# Fitting a minibinder to a heme-degrading domain

The binder covers a largely helical surface on a heme-degrading domain-containing protein from Saccharospirillaceae. A helix near the target's N-terminus offers leucines among charged side chains. Beside it lies an aromatic patch, bordered by arginines and lysines.

Target sequence: MNPDIVSLDTLLKQESDLQFTQFDHTTGWALGELLHQRALQKQVALVIEVFAFQQVIYRVATAGAQPEQHHWVERKRASVLRFGHSTYFLGQSHAARGKVFEEKDYIDARVYAGHGGGFPLRLRNMGVIGAVTVSGLPQEEDHQWVVDALTTLLG

Starting binder, 63 residues: MLSDEQRDALFILDFEARMMLIDPDWFKNPDEEYERWSKALGRPIKTKEEIEEAIREIERLLQ

Structure prediction before any mutation:
């Protein structure tokens, strides 16, 4: 399987499977804590954010995180909230058509990002209510960290 | 009463429909995609307003 074709179907399947039946501030905080504690355990420099109900529920930067990673988190969040899809899917769906997400005229690259690490928080019967976002690793790993945390919390 | 495969297909259609509204070059042959959507949704889809209605229907079905 070609590594730069993480199947678009696989990415959308993750979004379809990883939906909440209930979500409140405590849920959001627990999600942030899972990511945070893993980053501490593995000694990874990461910025982590959980945003829902139009507010930041959790935001942390571990040792070694850089100011630029906070901008990445905000840009990834903006893309999730605007498009309702993971930022890895947004980037890969454009690449599959010979396009670059950040270069499209409908994208202000100072505001949006199409690189892995942002993922929609979706309530099964309400749609997208927020985003969970990380920045600090290669984009494929940023994406997988979020997917793994959601899998753990929902499993 | 959507199967997992039907729900996954609707996610794809929703994204593709939204991209067609904002990027005129999203598909090489947009008329072929209109025809596919028309078949998938069981009604003709040829206009921007019809695509917008299709998106709303898909979102409702995915809830």
């Amino acid at each position: 399987m070609n590594p730069d074709i993480v199947s678009l179907d696989t990415l959308l399947k993750q979004e379809s499977d990883l939906q909440f039946t209930q979500f409140d501030h405590t849920t959001g905080w627990a999600l942030g804590e899972l990511l945070h504690q893993r980053a501490l355990q593995k000694q990874v420099a990461l910025v982590i954010e959980v945003f829902a109900f139009q507010q930041v529920i959790y935001r942390v930067a571990t040792a070694g995180a850089q100011p630029e990673q906070h901008h990445w988190v905000e840009r990834k969040r903006a893309s999730v909230l605007r498009f309702g899809h993971s930022t890895y899917f947004l980037g890969q769906s454009h690449a599959a058509r010979g396009k670059v997400f950040e270069e499209k005229d409908y994208i202000d690259a100072r505001v949006y990002a199409g690189h892995g690490g942002g993922f929609p928080l979706r309530l099964r019967n309400m749609g997208v209510i927020g985003a969970v976002t990380v920045s600090g690793l290669p984009q494929e790993e940023d994406h997988q960290w979020v997917v793994d945390a959601l899998t753990t919390l929902l499993g | 009463m959507l199967s997992d495969e039907q729900r996954d297909a609707l996610f794809i259609l929703d994204f593709e429909a939204r991209m067609m509204l904002i990027d005129p070059d999203w598909f090489k042959n947009p008329d072929e995609e209109y025809e596919r959507w028309s078949k998938a949704l069981g009604r003709p889809i040829k206009t921007k307003e019809e695509i917008e209605e299709a998106i709303r229907e898909i979102e409702r079905l995915l809830q």

The binder meets this surface with its first helix and the following loop. All structures and changes in binding described here come from computation, not experiment. Each trial adds mutations to the running best and is compared with it. Residues belong to the binder unless marked as the target's.

## Trial 1: Leu13Ile/Phe27Leu

Leu13Ile/Phe27Leu comes out ahead in the prediction and becomes the running best. Position 13, in the first helix, has no lasting contact with the target before or after. In the loop, Phe27 rests against target Arg97, which the smaller leucine only grazes. These contacts do not explain the gain.

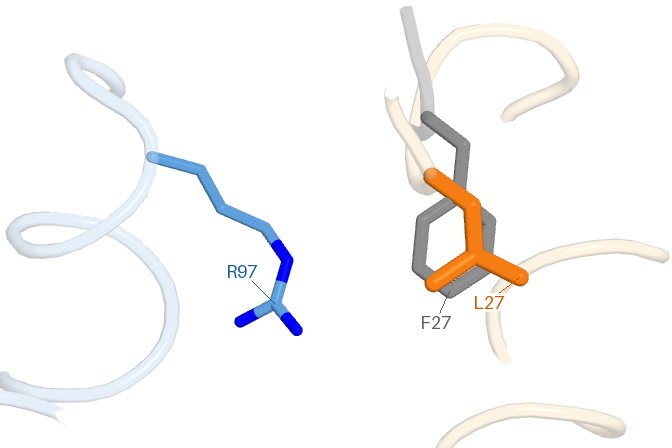
Phe27Leu beside target Arg97, with the old side chain gray, the new one orange and target residues blue. Here and below, any dashes link polar atoms that lie close in one sampled model; the text counts only contacts that most of the models share.

## Trial 2: Asp8Ile/Trp26Tyr/Glu32Ala

The prediction puts this variant behind, and it is dropped. Asp8 had formed a salt bridge with target Lys13 and a hydrogen bond to target Ser16. Trp26 had lain across target Ser93, His94, Arg97 and Lys99, while Glu32, in the second helix, had no stable partner on the target. The variant cannot be placed reliably, leaving the cause open.

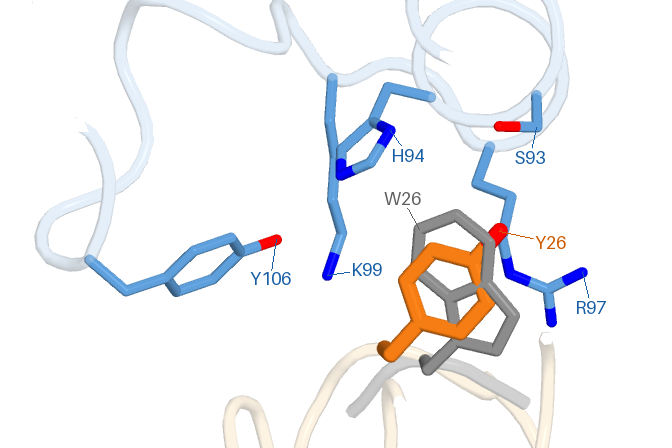
Trp26Tyr with target Ser93, His94, Arg97 and Lys99.

## Trial 3: Phe11Leu/Ile12Arg/Lys28Asp

These three mutations come out ahead in the prediction and are carried forward. Arg12 trades isoleucine's contact with target Leu12 for a salt bridge to target Asp9. Leu11 now covers target Leu12 and keeps phenylalanine's contact with target Ser16, though not those with target Glu15 and Arg122. Asp28 brings negative charge just within reach of target Arg97. Better charge matching plausibly helps, although no mutation is isolated.

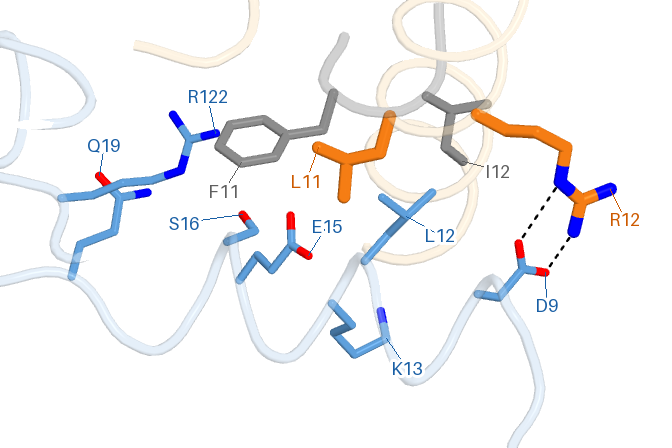
Phe11Leu and Ile12Arg with target Asp9, Leu12, Glu15, Ser16 and Arg122.

## Trial 4: Asp8Ser/Leu11Arg/Ile22Val

This combination falls behind in the prediction and is set aside. Ser8 gains a hydrogen bond to target Asp9, but Arg11 puts a positive side chain against target Leu12 and Lys13. Val22 keeps isoleucine's contact with target Tyr106 while losing target Phe83. Like charges and thinner hydrophobic packing may outweigh the new bond.

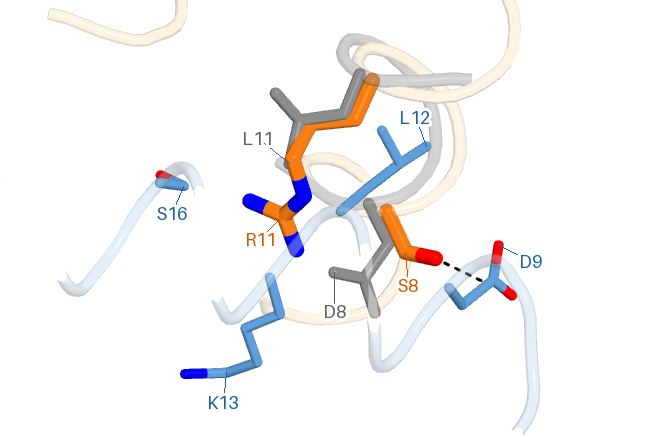
Leu11Arg and Asp8Ser with target Asp9, Leu12, Lys13 and Ser16.

## Trial 5: Asp4Glu/Met19His/Trp26Phe

The variant lands far behind in the prediction, so the running best stands. Asp4 had only brushed target Lys13, but Met19 had leaned on target Tyr106, and Trp26 on target His94, Arg97 and Lys99. No dependable binding arrangement emerges. A polar ring at 19 or a smaller one at 26 could disturb that packing.

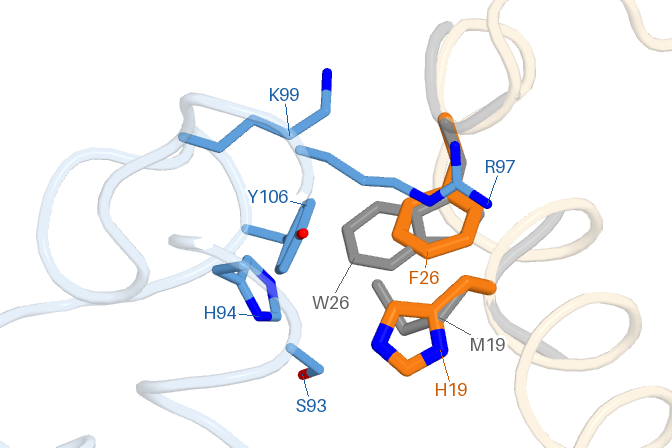
Trp26Phe and Met19His, overlaid on the earlier design's pose, with target His94, Arg97, Lys99 and Tyr106.

## Trial 6: Phe15Trp/Trp26Met

This pair also comes out far behind in the prediction and is discarded. Phe15, in the middle of the first helix, had nestled against target His85, Phe89 and Ser93. Tryptophan may be too bulky there, and methionine removes the flat ring at 26. With the modelled complex uncertain, neither explanation can be singled out.

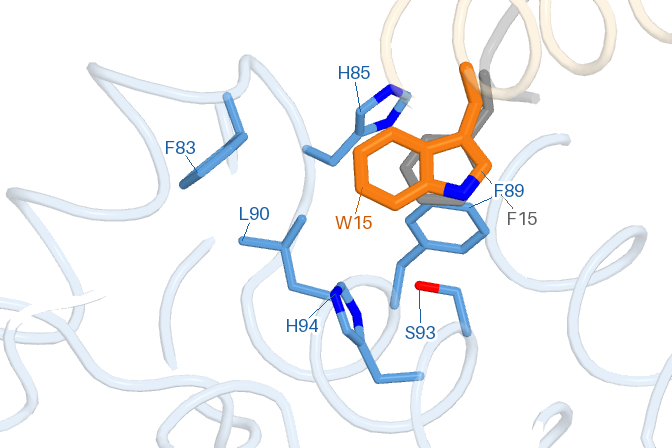
Phe15Trp with target His85, Phe89, Leu90 and Ser93.

## Trial 7: Phe15Met/Glu16Lys/Asp25Leu

The prediction leaves this trio far behind, and none of it is kept. Met15 removes the ring from the aromatic patch, and Leu25 replaces a residue whose backbone hydrogen-bonded to target Lys99. Lys16 reverses the charge that paired with target Arg97. Repulsion is a reasonable suspect, though the binder's position is too uncertain to show it.

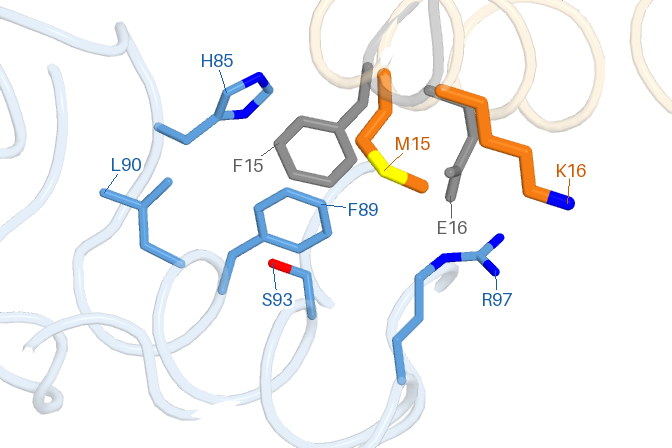
Phe15Met and Glu16Lys, overlaid on the earlier design's pose, with target His85, Phe89, Ser93 and Arg97.

## Trial 8: Asp4Trp/Asp23Val/Trp26Gln

Far behind in the prediction, this variant is also dropped. Asp23 had paired with target Lys104 and touched target Tyr106, and valine cannot make that salt bridge. Gln26 gives up the loop's broad aromatic face, while Trp4 adds bulk at the interface's edge. No trustworthy complex forms in the model to separate these effects.

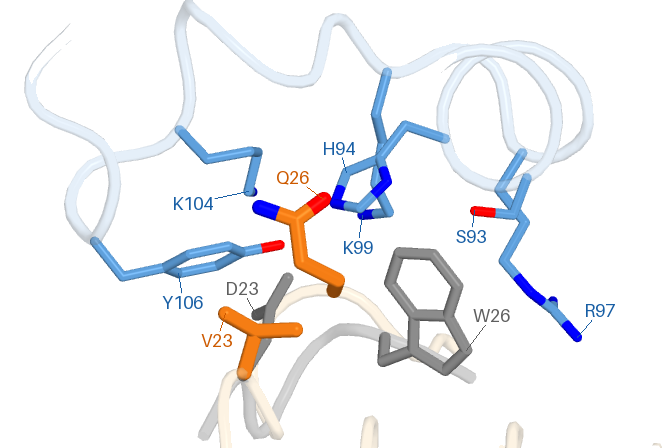
Trp26Gln and Asp23Val, overlaid on the earlier design's pose, with target His94, Arg97, Lys104 and Tyr106.

## Trial 9: Asp8Ile/Asp14His/Trp26Tyr

This set moves ahead in the prediction and becomes the running best. Asp8 had by now only skimmed target Lys13, whereas Ile8 sits against both it and target Asp9. Even charged residues offer carbon atoms for packing. Tyr26 retains target His94 and Arg97 but loses target Lys99, and position 14 stays off the interface. Elsewhere, Asp4 pairs with target Lys13 and Phe15 reaches target Leu90.

Trial 2 also contained Ile8 and Tyr26, so their effect appears to depend on the accompanying mutations or the surrounding sequence.

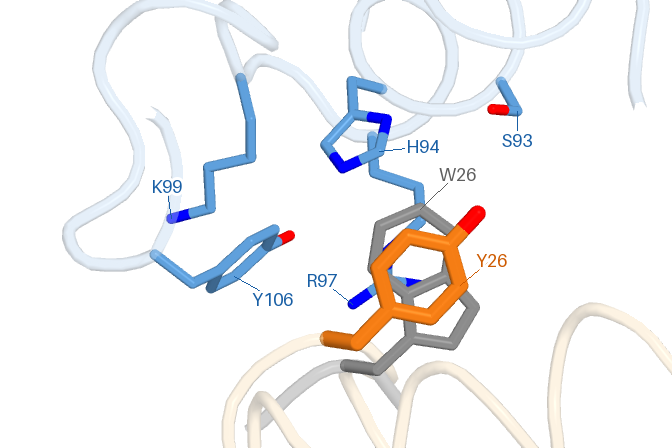
Trp26Tyr with target Ser93, His94, Arg97 and Lys99.

## Trial 10: Ile8Asp/Leu27Phe

Restoring these two starting residues puts the design far behind in the prediction, and the running best is unchanged. Phe27 regains its hold on target Arg97, but Asp8 hardly reaches target Lys13. The Asp4 salt bridge and Phe15's contact with target Leu90 disappear, despite new hydrogen bonds elsewhere. Ile8 may help seat the whole helix.

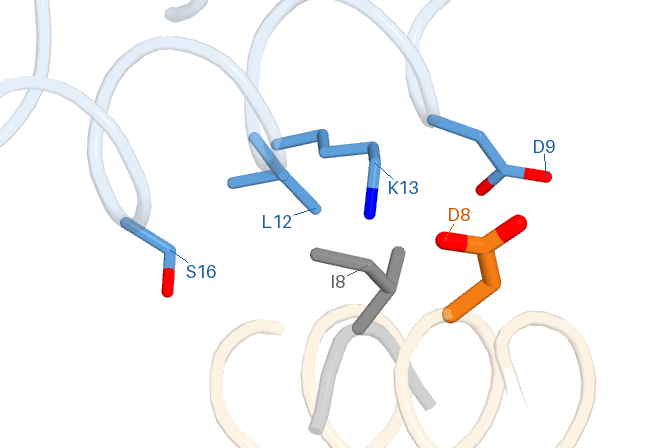
Ile8Asp with target Asp9, Leu12, Lys13 and Ser16.

## Trial 11: Asp4Lys/Met19Asn

Asp4Lys/Met19Asn trails far behind in the prediction and is not retained. Lys4 turns the salt bridge with target Lys13 into a meeting of like charges. Met19 had spanned target Phe83 and Tyr106, whereas the short, polar asparagine only brushes target His94 and Tyr106. Arg18 also loses its hydrogen bond to the backbone of target Phe83. Both mutations plausibly contribute.

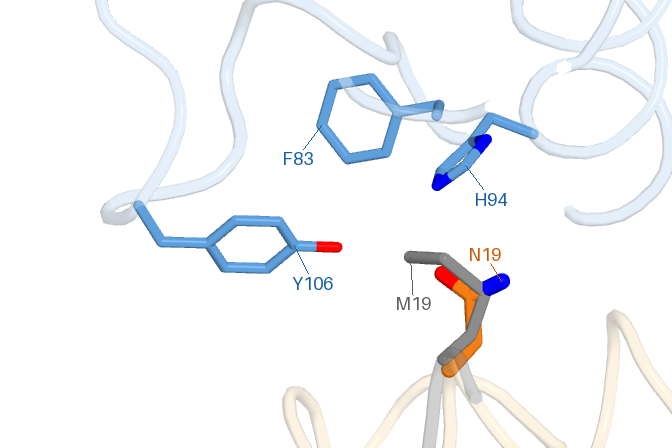
Met19Asn with target Phe83, His94 and Tyr106.

## Trial 12: Asp4Leu/Ile8Val/Asp25Ile

In the prediction these mutations finish far behind, and they are discarded. Val8 still lies against target Asp9 and Lys13 and adds target Leu12. Ile25 makes a faint contact with target Lys99, where aspartate no longer had a steady one. Leu4 gives up the salt bridge to target Lys13 for glancing contacts, the most visible loss and a possible cause.

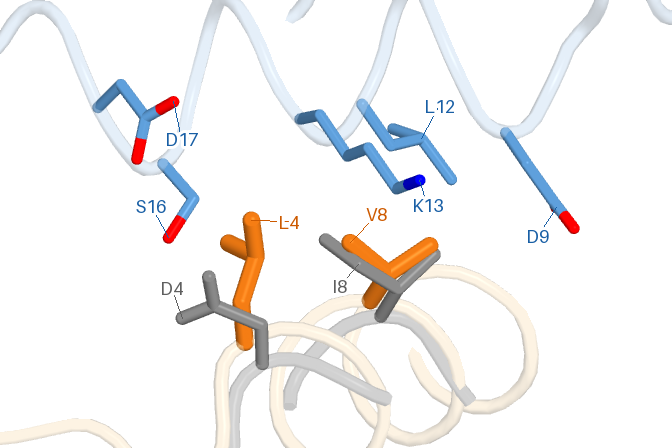
Ile8Val and Asp4Leu with target Asp9, Leu12, Lys13, Ser16 and Asp17.

## Trial 13: Leu11Ile/Asp25Ser/Leu27Phe

This variant comes out ahead in the prediction and takes over as the running best. Ile11 touches target Leu12 as leucine did. Ser25 gains hydrogen bonds to target Lys104, including through the backbone, while Asp23 loses its salt bridge there. Phe27 settles against target Arg97, which also gains a hydrogen bond from Tyr26 and a salt bridge from Glu33. Asp28 pairs with target Lys99.

The loop seems to fit the basic border better. Since Phe27 is tolerated here, Ile8Asp is the likelier cause of the loss in trial 10.

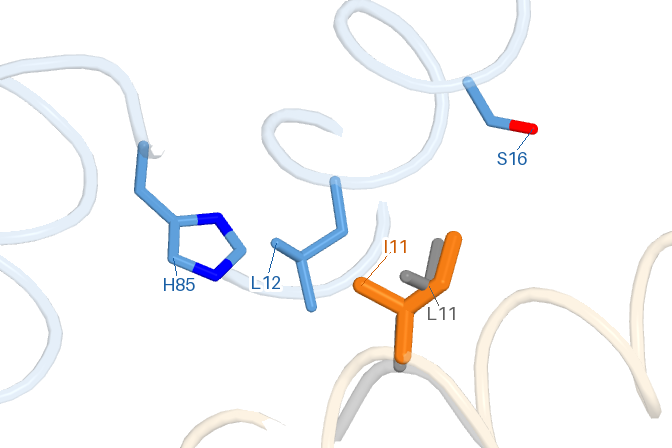
Leu11Ile with target Leu12, Ser16 and His85.

## Trial 14: Arg12Lys/Ile22Ala

The pair drops far behind in the prediction and is left out. Lys12 preserves the salt bridge to target Asp9 and touches target Leu12, but Ala22 no longer reaches target Tyr106. Met19 also loses target Phe83, and Tyr26 its hydrogen bond to target Arg97. Shortening position 22 looks the likelier cause, as trial 4 also hints.

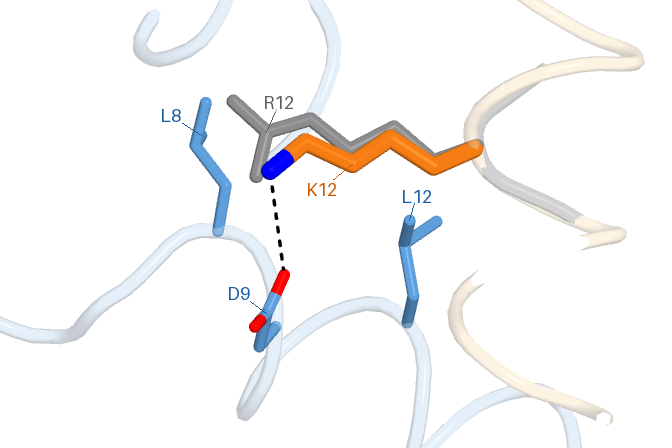
Arg12Lys with target Leu8, Asp9 and Leu12.

## Trial 15: Arg12Gln/Phe15Tyr

The prediction places this variant far behind, so it is not adopted. Neutral Gln12 touches target Leu12 but forfeits the salt bridge to target Asp9. Tyr15 keeps phenylalanine's partners and adds a hydrogen bond to target Ser93. Meanwhile Ile8 loses target Leu12, Met19 loses target Phe83, and Tyr26's hydrogen bond to target Arg97 breaks. The added bond apparently cannot offset these losses.

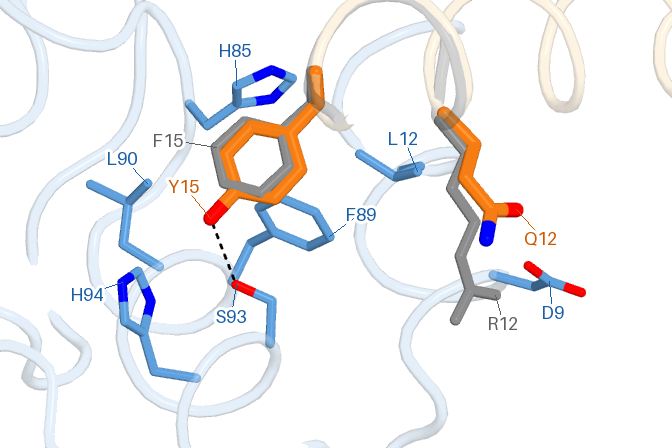
Phe15Tyr and Arg12Gln with target Asp9, Leu12, His85, Phe89, Leu90 and Ser93.

## Trial 16: Arg7Ser/Phe15Tyr

Arg7Ser/Phe15Tyr comes out behind in the prediction and is dropped. Ser7 loses only a light touch on target Ser16. Tyr15 again bonds to target Ser93, and again Tyr26's hydrogen bond to target Arg97 disappears, suggesting that the extra hydroxyl shifts the fit. The smaller setback than in trial 15 is consistent with Arg12's salt bridge being valuable.

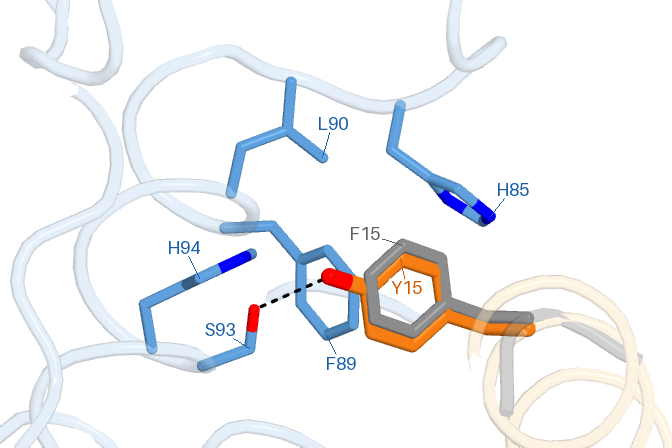
Phe15Tyr with target His85, Phe89, Leu90 and Ser93.

## Trial 17: Arg12Val/Phe15Met/Asp28Leu

This trio ends far behind in the prediction, leaving the running best in place. Val12 and Leu28 cannot make the former salt bridges to target Asp9 and Lys99, and Met15 removes the ring facing target His85, Phe89 and Leu90. The binder has no reliable modelled position, and any of these mutations could be responsible.

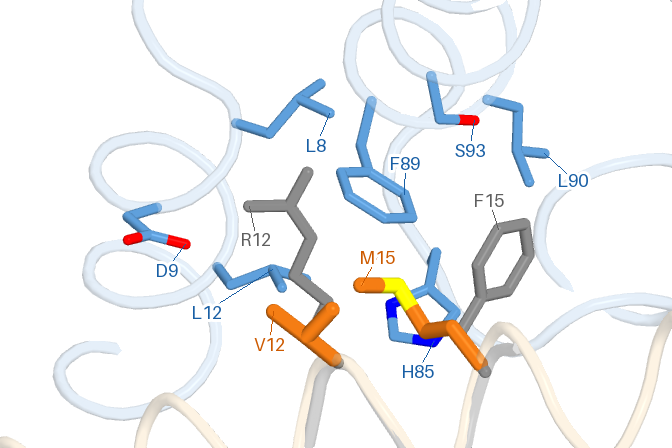
Phe15Met and Arg12Val, overlaid on the earlier design's pose, with target Asp9, His85, Phe89 and Leu90.

## Trial 18: Ile11Leu/Phe15Leu/Met19Tyr

These mutations come out far behind in the prediction and are not kept. The complex is again poorly defined. Leu11 served against target Leu12 in earlier running bests, so suspicion falls on the others. Leucine may underfill Phe15's site, and a rigid tyrosine may not fit where Met19 lay against target Phe83 and Tyr106.

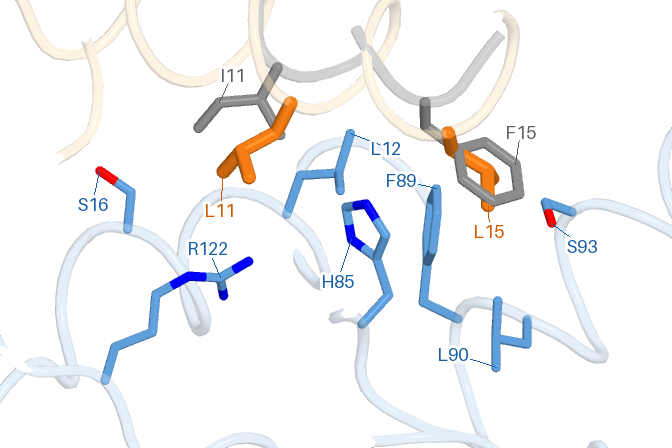
Phe15Leu and Ile11Leu with target Leu12, His85, Phe89 and Leu90.

## The final design

The overall best is the design from trial 13, which comes out far ahead of the start in the prediction and has a confidently modelled interface. It carries Asp8Ile/Phe11Ile/Ile12Arg/Leu13Ile/Asp14His/Asp25Ser/Trp26Tyr/Lys28Asp, with position 27 back to phenylalanine.

Final sequence: MLSDEQRIALIRIHFEARMMLIDPSYFDNPDEEYERWSKALGRPIKTKEEIEEAIREIERLLQ

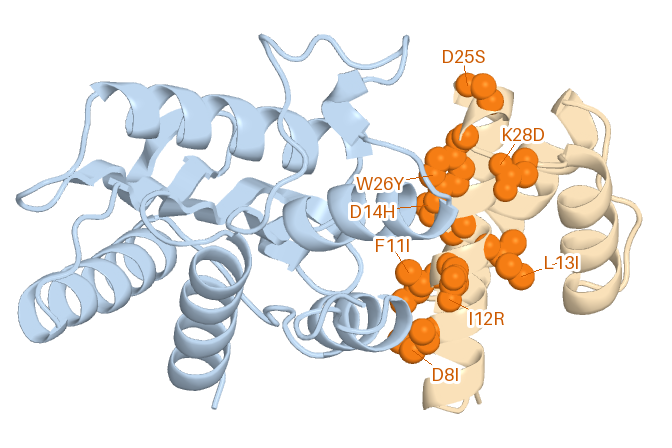
The final complex, with the target pale blue, the binder pale orange and side chains that differ from the start as orange spheres.

## What this target wants from a binder

Because mutations were always combined, these preferences are inferences. Along the first helix, the predictions favor a hydrophobic stripe. Isoleucines at 8 and 11 cover the region around target Leu12, Phe15 meets target His85, Phe89 and Leu90, and Met19 and Ile22 lie against target Tyr106, with Met19 also reaching target Phe83.

Around that stripe they favor complementary charges: Asp4 for target Lys13, Arg12 for target Asp9, Glu16 and Glu33 for target Arg97, and Asp28 for target Lys99. In the loop, they favor aromatic Tyr26 and Phe27 against target Arg97, and a small, polar Ser25 beside target Lys104.

The predictions discourage replacing Phe15 or Met19, shortening Ile22, removing the ring at 26, and placing positive side chains at 4, 11 or 16, near the target's own positive charges. An extra hydrogen bond is not enough to favor a variant when nearby packing or salt bridges are lost.